The target is gamma-glutamyl-gamma-aminobutyrate hydrolase, an enzyme of bacterial putrescine breakdown. The site is built mostly from loops, with a short stretch of strand and a few helical residues, and it faces a three-helix minibinder of 64 residues. All structures and binding outcomes here are computed, not measured.

Target sequence: MALKKPVIGVIACERIVEGEPAQAVKHRYLEAVEQHAQAVPMVIPTNQDQDNAAAIVERLDALLLTGSGSNIEPRRYGSDSPAMAPTDPGRDTFGAALIHAAITAGKPVFGICRGLQEINVALGGTLRDMRAQRGADLHHAPDGANLEDTFAHGHDIEVAPGSVLQRFASATALKVNSVHFQTIDRLGEGLVANATGPSGVIEAISALKTPAPVFAVQWHPEWQPEGRPHDLAFWKYLGEVARANYLPAPGSETT

Starting binder: MSPEDMAIVNRLMAELQHRDDSVLRKVIKILDAIYKAFKGDPEKESIAGMARMLGKRIYQYLIL

Predicted complex (target, then binder):
Amino acid sequence: MALKKPVIGVIACERIVEGEPAQAVKHRYLEAVEQHAQAVPMVIPTNQDQDNAAAIVERLDALLLTGSGSNIEPRRYGSDSPAMAPTDPGRDTFGAALIHAAITAGKPVFGICRGLQEINVALGGTLRDMRAQRGADLHHAPDGANLEDTFAHGHDIEVAPGSVLQRFASATALKVNSVHFQTIDRLGEGLVANATGPSGVIEAISALKTPAPVFAVQWHPEWQPEGRPHDLAFWKYLGEVARANYLPAPGSETT
Amino acid sequence: MSPEDMAIVNRLMAELQHRDDSVLRKVIKILDAIYKAFKGDPEKESIAGMARMLGKRIYQYLIL
Repeated sequence: MALKKPVIGVIACERIVEGEPAQAVKHRYLEAVEQHAQAVPMVIPTNQDQDNAAAIVERLDALLLTGSGSNIEPRRYGSDSPAMAPTDPGRDTFGAALIHAAITAGKPVFGICRGLQEINVALGGTLRDMRAQRGADLHHAPDGANLEDTFAHGHDIEVAPGSVLQRFASATALKVNSVHFQTIDRLGEGLVANATGPSGVIEAISALKTPAPVFAVQWHPEWQPEGRPHDLAFWKYLGEVARANYLPAPGSETT
Repeated sequence: MSPEDMAIVNRLMAELQHRDDSVLRKVIKILDAIYKAFKGDPEKESIAGMARMLGKRIYQYLIL
């Protein structure tokens, strides 16, 4: 019954390890792909020629853009604002190339947090900065706070009727974690909001007319998803659409 | 937080993002100590605010 597991490409971030640039993905993304999407994770480094994106995508069954603490440079969405550190120019460039290549090749594209913002910008949308104080103070205690406390805080979202999110999560409202400084300002071409949170912040998006599903969330479904059915559903949906593109044509056993 | 203060935080973060995680964790401890020493002092509101904001940005960078 089970065929080969789909391969899901997972974009990396540049980090510095003992003074040397390195490419990194947090284990929780790879573990969620393996355990909850039932797929093979494959890490994609961003320190390479953007022309390689099509060849990489050809070998994938889906693309996942992870969250990250870095910000997209404003010039990528037409803003004259100064870049807000930290930045990751390699991920900005290669991430956009991967998104466009995956859409062109009919491969599913999923995004988490920064990945939602990258998909929006790649399709011509904009971001805005939420530096204004909003009460919740997730990041003030360097050694007293643990990851559990950081991801435990969140807010309610309203799920858009008829949306992709409503269908796979089977809910009209959800409580989600919240860890971000930027949000969507204007949606990119062909994208629709699947959820909104406080102050009208767009918390999930899907694409209307792409060859394969494009879906992204502003929260972190990779953080300990076992206790939250909607986060498990996110990973299940990713795995399902990746398998739908994987199924070989009749008589094709080598792919 | 003033535009000038935000610019200082951004310049510091731009330099700090090129440092190892171990350095960043030490900087967070220093920023937390600065925040705790000056919070509630009206004459030090700017430096307390900058310490808090920079600490948030470093921590988010480390965990996401």

Each variant is made from, and compared with, the reference: the best binder so far, initially the starting one.

Is predicted binding weaker or stronger with D21Y and Y61A?

Result: Much weaker. In the reference, binder Asp21 in helix 2 forms a salt bridge with target Arg15, and Tyr61 in helix 3 rests against target Arg15, Gly69 and Pro86. The variant cannot be placed reliably on the target, and either edit could be responsible.

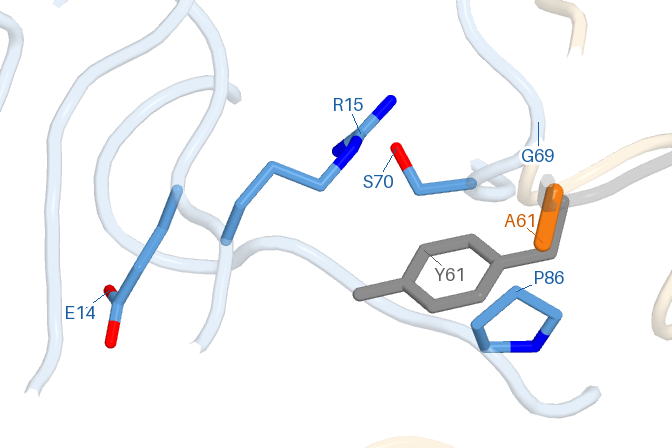
Y61A near target Arg15, Gly69 and Pro86, with the old side chain gray, the new one orange and target residues blue. In every panel, a dashed line is a polar contact in that particular model; a bond that most other predictions lack is treated as absent in the text.

Which way does predicted affinity move with K56R and Y61W?

Result: Downward. Both helix 3 positions keep their partners, while Arg56 adds target Phe181 and a hydrogen bond to the target's His139 backbone, and Trp61 adds target Ser70. These extra contacts do not explain the decline.

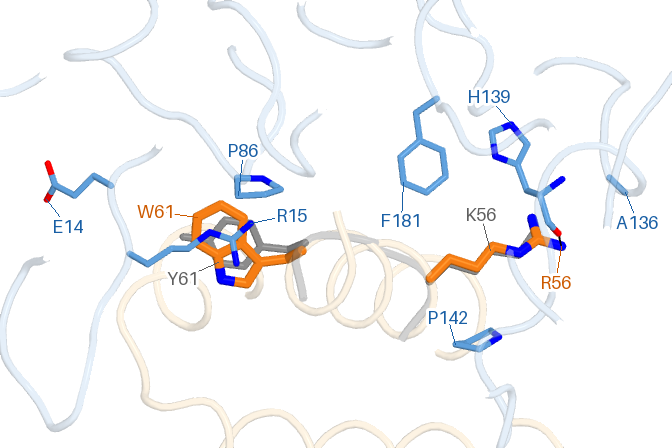
K56R and Y61W with target Arg15, Pro86, His139 and Phe181.

Does Y61F leave predicted affinity intact?

Result: Yes, it is about the same. Like tyrosine, binder Phe61 lies against target Arg15, Gly69 and Pro86, suggesting that the ring matters more than the hydroxyl. The reference keeps Tyr61.

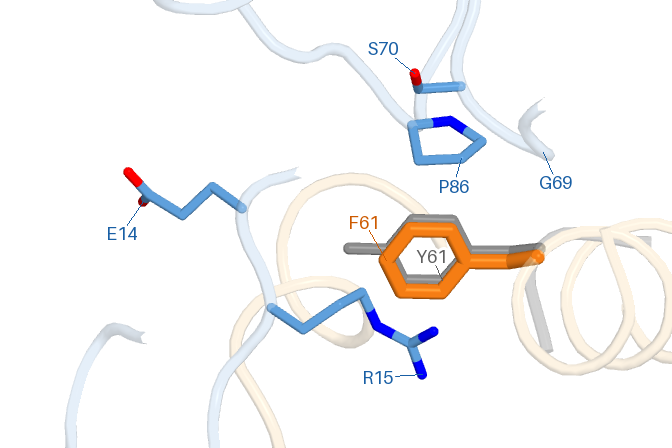
Y61F beside target Arg15, Gly69 and Pro86.

Is the variant with K56L and Y61A a gain, a loss or neutral for predicted binding?

Result: A loss. Binder position 56 shifts from target His139 to Leu138, and Ala61 hardly reaches the surface the ring covered. Neither edit is isolated, but Y61A still permits a modelled complex here, which suggests that D21Y contributed to the earlier, larger loss.

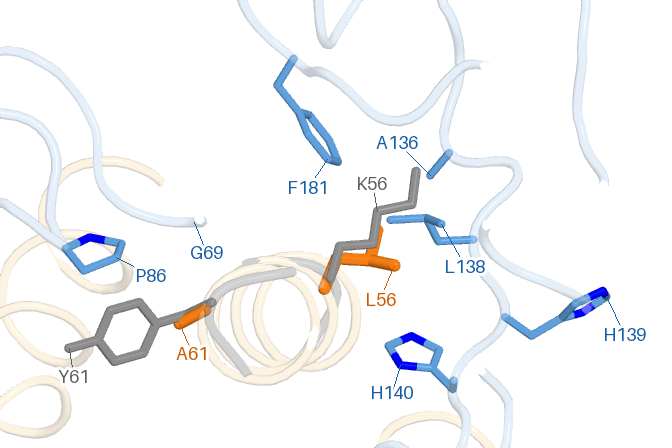
K56L and Y61A with target Gly69, Pro86, Leu138 and His139.

Would you keep or drop the variant with D20F and K29Y?

Result: Drop it; predicted binding suffers badly. In the reference, the binder's loop residue Asp20 hydrogen-bonds to the backbone of target Glu18 and Gly19, whereas Lys29 in helix 2 has no consistent partner. The variant has no dependable binding position. Phenylalanine cannot make those side-chain bonds, so D20F is the likelier cause.

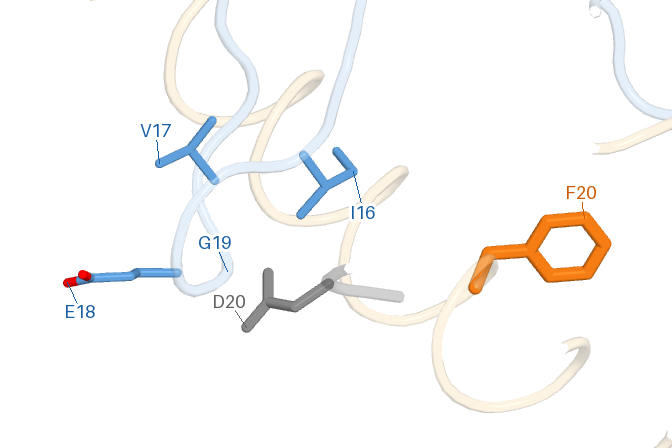
D20F, overlaid on the reference's pose, near target Glu18 and Gly19.

Is the binder with Y59N predicted to be weaker or stronger?

Result: Neither. Binder Tyr59 in helix 3 only grazes target Ala145, Asn146, Leu147 and Thr150, and asparagine is similarly loose in that region. There is apparently little interaction to lose.

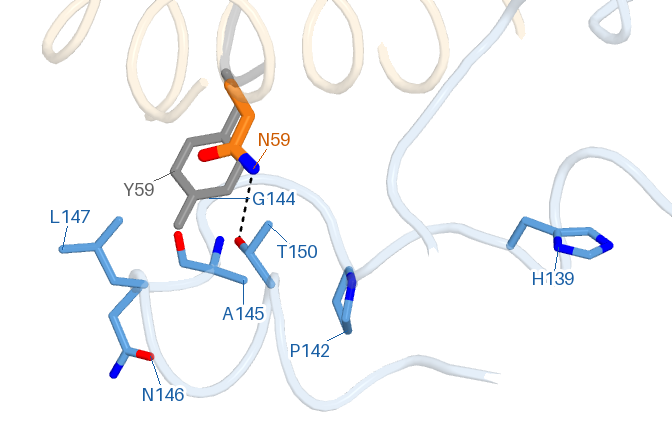
Y59N near target Gly144, Ala145 and Thr150.

In which direction does computed affinity move with M13I and Y61G?

Result: Sharply downward. Binder Met13 in helix 1 ordinarily covers target Ala85 and Pro86, sharing the proline with Tyr61. Glycine removes the ring and may loosen helix 3, but the variant yields no reliable complex, and the two effects cannot be separated.

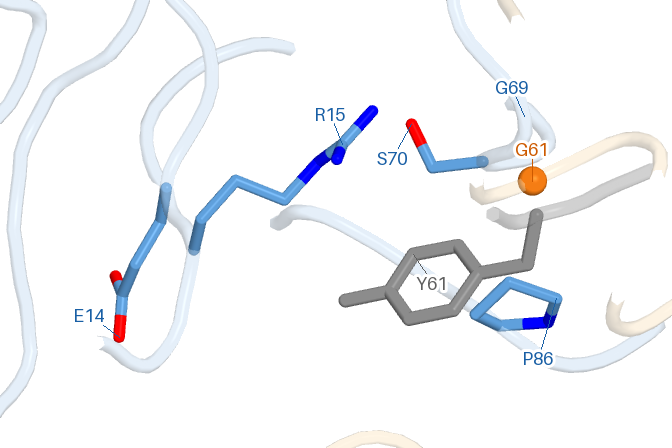
Y61G with target Arg15, Gly69 and Pro86.

Do Y59W and I63A leave predicted affinity unchanged?

Result: No, it actually increases, and both edits enter the reference. Where tyrosine only brushed the surface, binder Trp59 settles against target Ala145, Asn146 and Leu147 and hydrogen-bonds to Thr150. One turn along helix 3, Ala63 gives up isoleucine's contacts with target Leu147, Thr150 and Phe151, while its backbone bonds to target Lys26 as well as Arg28. The larger indole may use room that alanine frees, though neither edit is tested alone.

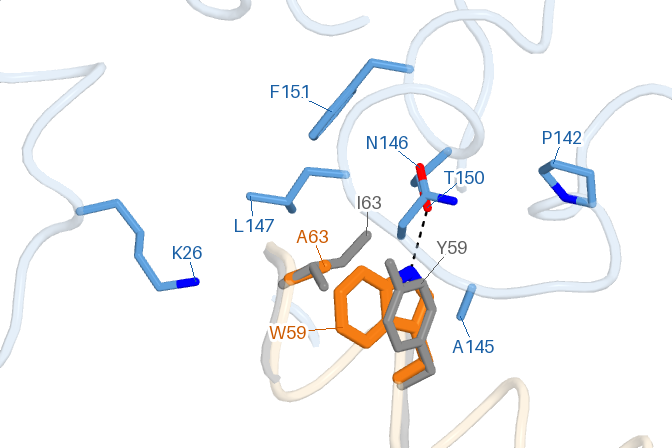
Y59W and I63A with target Lys26, Ala145, Asn146, Leu147 and Thr150.

Do A14L and H18I amount to a gain, a loss or no change in modelled binding?

Result: A loss. In binder helix 1, Leu14 meets target Ala85 more fully than alanine does, and position 18 still only skims target Ile16. The contacts offer no clear reason for the loss.

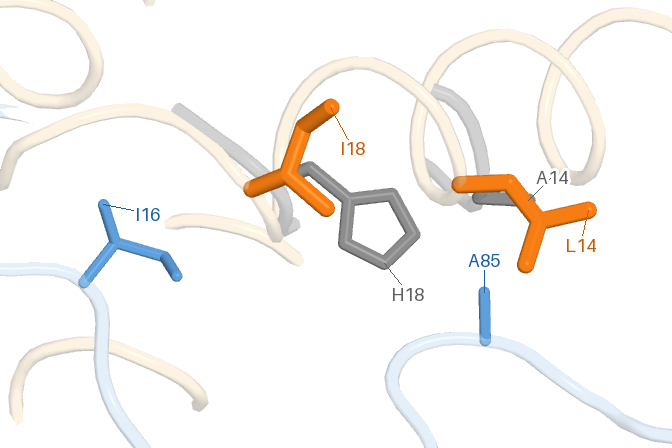
A14L and H18I near target Ala85 and Ile16.

Would you keep the L62D variant or drop it?

Result: Drop it; expected binding falls steeply. Binder position 62, in helix 3, retains its backbone hydrogen bond to target Lys26, although neighboring Ala63 loses its own. That seems too little to account for the fall; a charge replacing leucine may also unsettle the end of the helix.

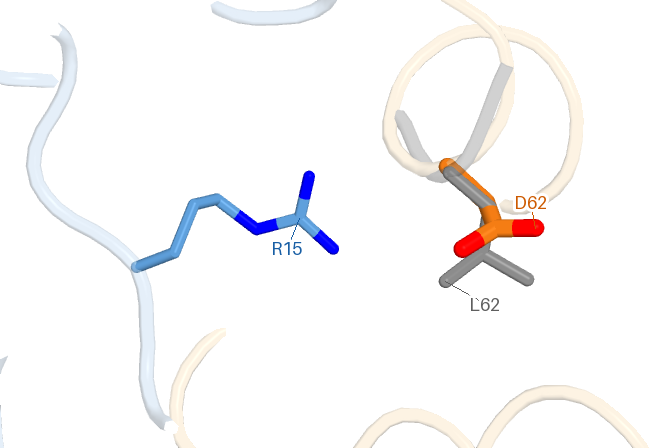
L62D beside target Arg15.

Is predicted binding weaker or stronger with Q17A and L64V?

Result: Much weaker. In the reference, Gln17 in binder helix 1 touches target Pro86 and hydrogen-bonds to the Thr87 backbone, while the binder's terminal Leu64 nestles among target Ser68, Gly69, Phe151, Val179 and His220. The variant cannot be positioned with confidence. Either shortened side chain might fail to reach its partners.

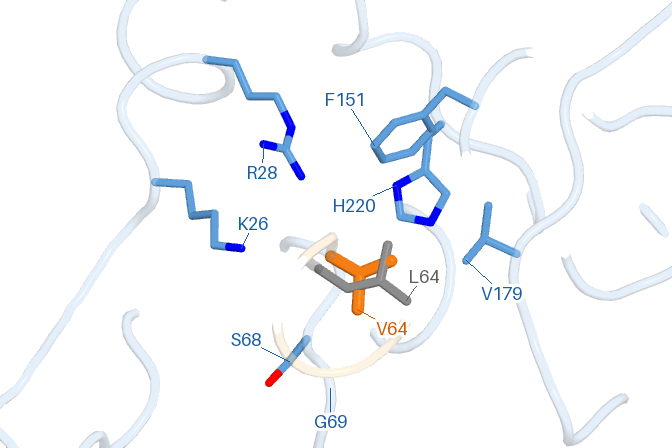
L64V among target Ser68, Gly69, Phe151, Val179 and His220.

Which way does predicted affinity move with R19I and Y35R?

Result: Nowhere; it stays about level. Binder loop position 19 remains at the fringe of target Ile16, and position 35 in helix 2 loses only a glancing contact with target Asp143. Neither edit is carried forward.

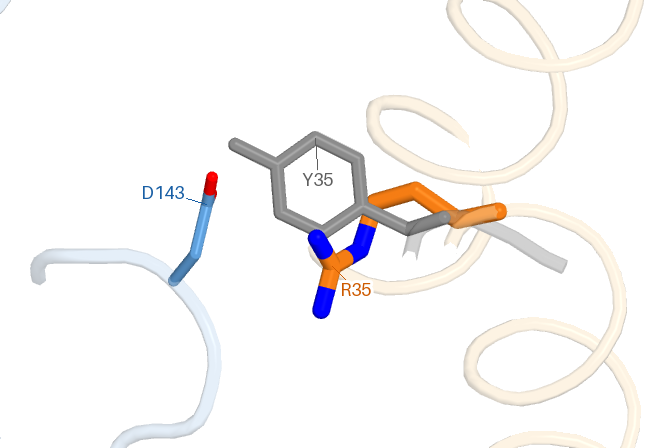
Y35R near target Asp143.

Does R19Q leave computed affinity unchanged?

Result: No, it rises, and R19Q joins the reference. Binder Gln19, like arginine, scarcely meets target Ile16. Binder Arg57 gains a contact with target Met84, but the neutral variant containing R19I gains it too and also removes the charge at position 19. The improvement remains unexplained.

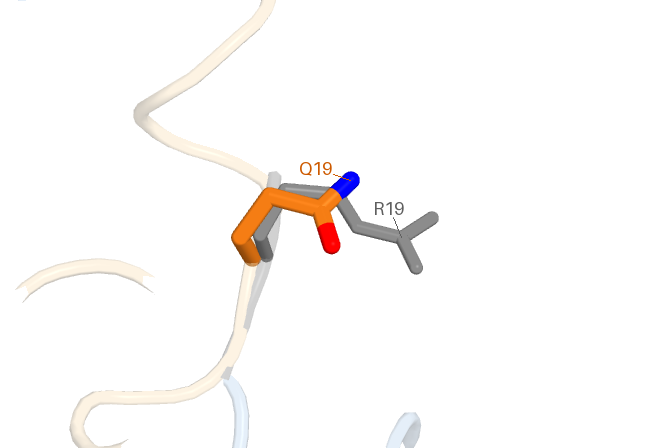
R19Q, with no target residue near enough to be drawn.

Is the variant with M13I and I28L a predicted gain, a loss or neutral?

Result: A loss. Binder Ile13 still touches target Ala85 and Pro86, and position 28 in helix 2 has no steady target partner before or after. Elsewhere, binder Lys56 and Gln60 gain contacts with target His140, while binder Asp32 comes near the like-charged target Asp143. The cause is unclear, but a complex survives M13I here, hinting that Y61G contributed to their earlier joint collapse.

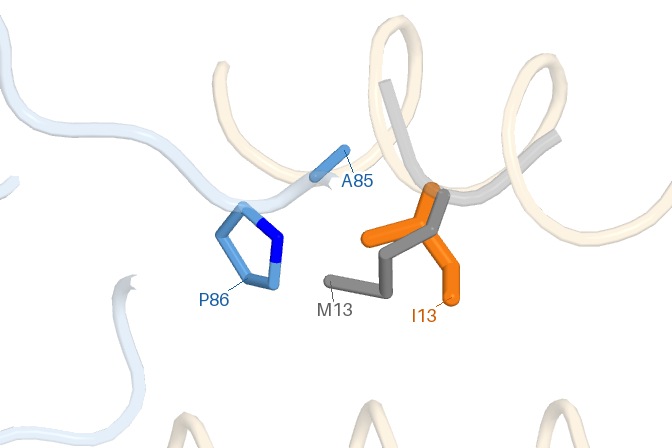
M13I beside target Ala85 and Pro86.

Would you keep the D20L variant or drop it?

Result: Drop it; predicted binding suffers greatly. No reliable complex emerges, and leucine has no polar group to replace binder Asp20's bonds to the backbone of target Glu18 and Gly19. This single edit supports the suspicion about D20F: the loop appears to need a hydrogen-bond acceptor here.

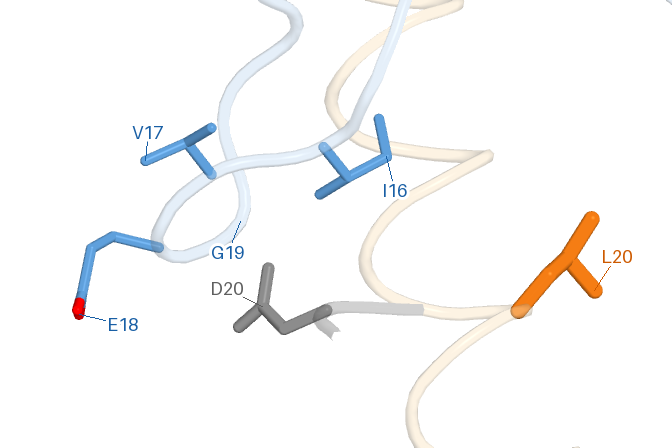
D20L, overlaid on the reference's pose, near target Glu18 and Gly19.

Is the binder with L64H predicted to be weaker or stronger?

Result: Weaker. Binder His64 occupies much the same pocket as leucine and adds hydrogen bonds to target His220 and the Val179 backbone, but it loses target Phe151, and binder Gln60 loses target Val179. The new bonds may not repay the cost of burying a polar ring.

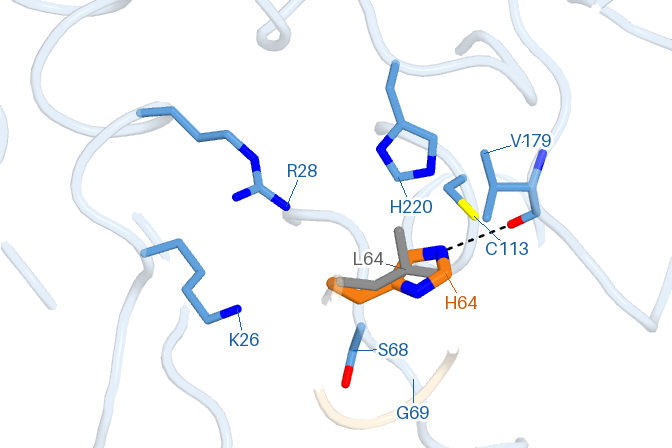
L64H among target Ser68, Gly69, Val179 and His220.

In which direction does modelled affinity move with R57I?

Result: Upward, and R57I enters the reference. Arg57 in binder helix 3 touches target Met84, Arg131 and Phe181 and bonds to the Ala85 backbone, but it holds a positive charge close to that of Arg131. Isoleucine keeps only the contacts with Arg131 and Phe181, so relief from repulsion probably outweighs what is lost.

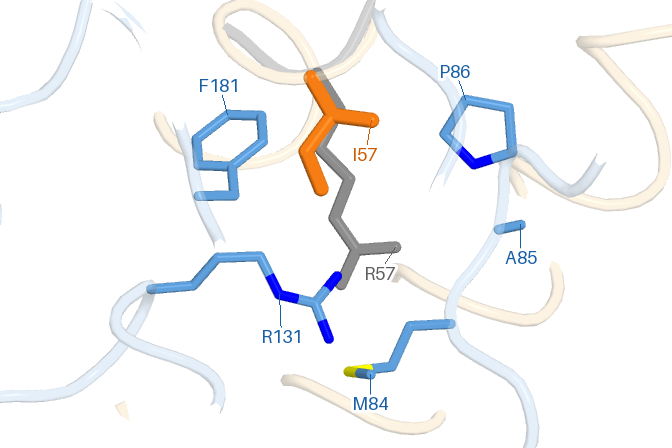
R57I with target Met84, Ala85, Arg131 and Phe181.

The best design overall carries R19Q, R57I, Y59W and I63A, and is predicted to bind far better than the start.

Final binder: MSPEDMAIVNRLMAELQHQDDSVLRKVIKILDAIYKAFKGDPEKESIAGMARMLGKIIWQYLAL

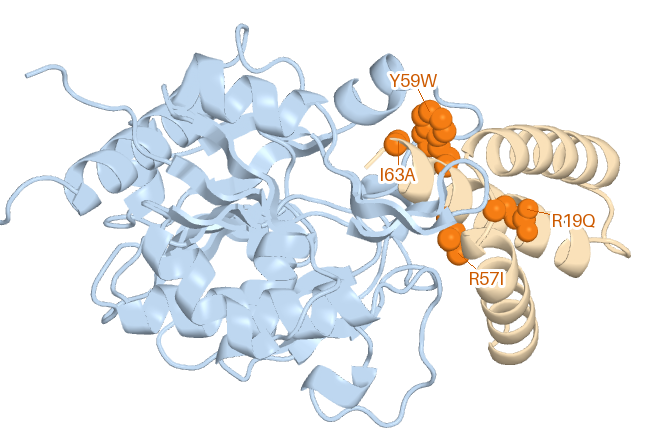
The final complex, with the target pale blue, the binder pale orange and side chains that differ from the start as orange spheres.

The predictions favor a binder whose third helix and tail present mostly nonpolar side chains: isoleucine at 57 beside target Arg131, tryptophan at 59 near target Leu147 (paired with alanine at 63), tyrosine or phenylalanine at 61 against target Arg15 and Pro86, and leucine at 62 and 64. In the binder's first loop, they favor Asp20 for its bonds to the target backbone and, for unclear reasons, Gln19. Binder Met13, Gln17 and Asp21 also carry the interface and seem worth keeping, though that evidence comes only from paired edits.

They disfavor a positive charge at binder position 57, a hydrophobic residue at 20, aspartate at 62, histidine at 64 and, probably, loss of the ring at 61. Extra contacts alone do not ensure better predicted binding to this target.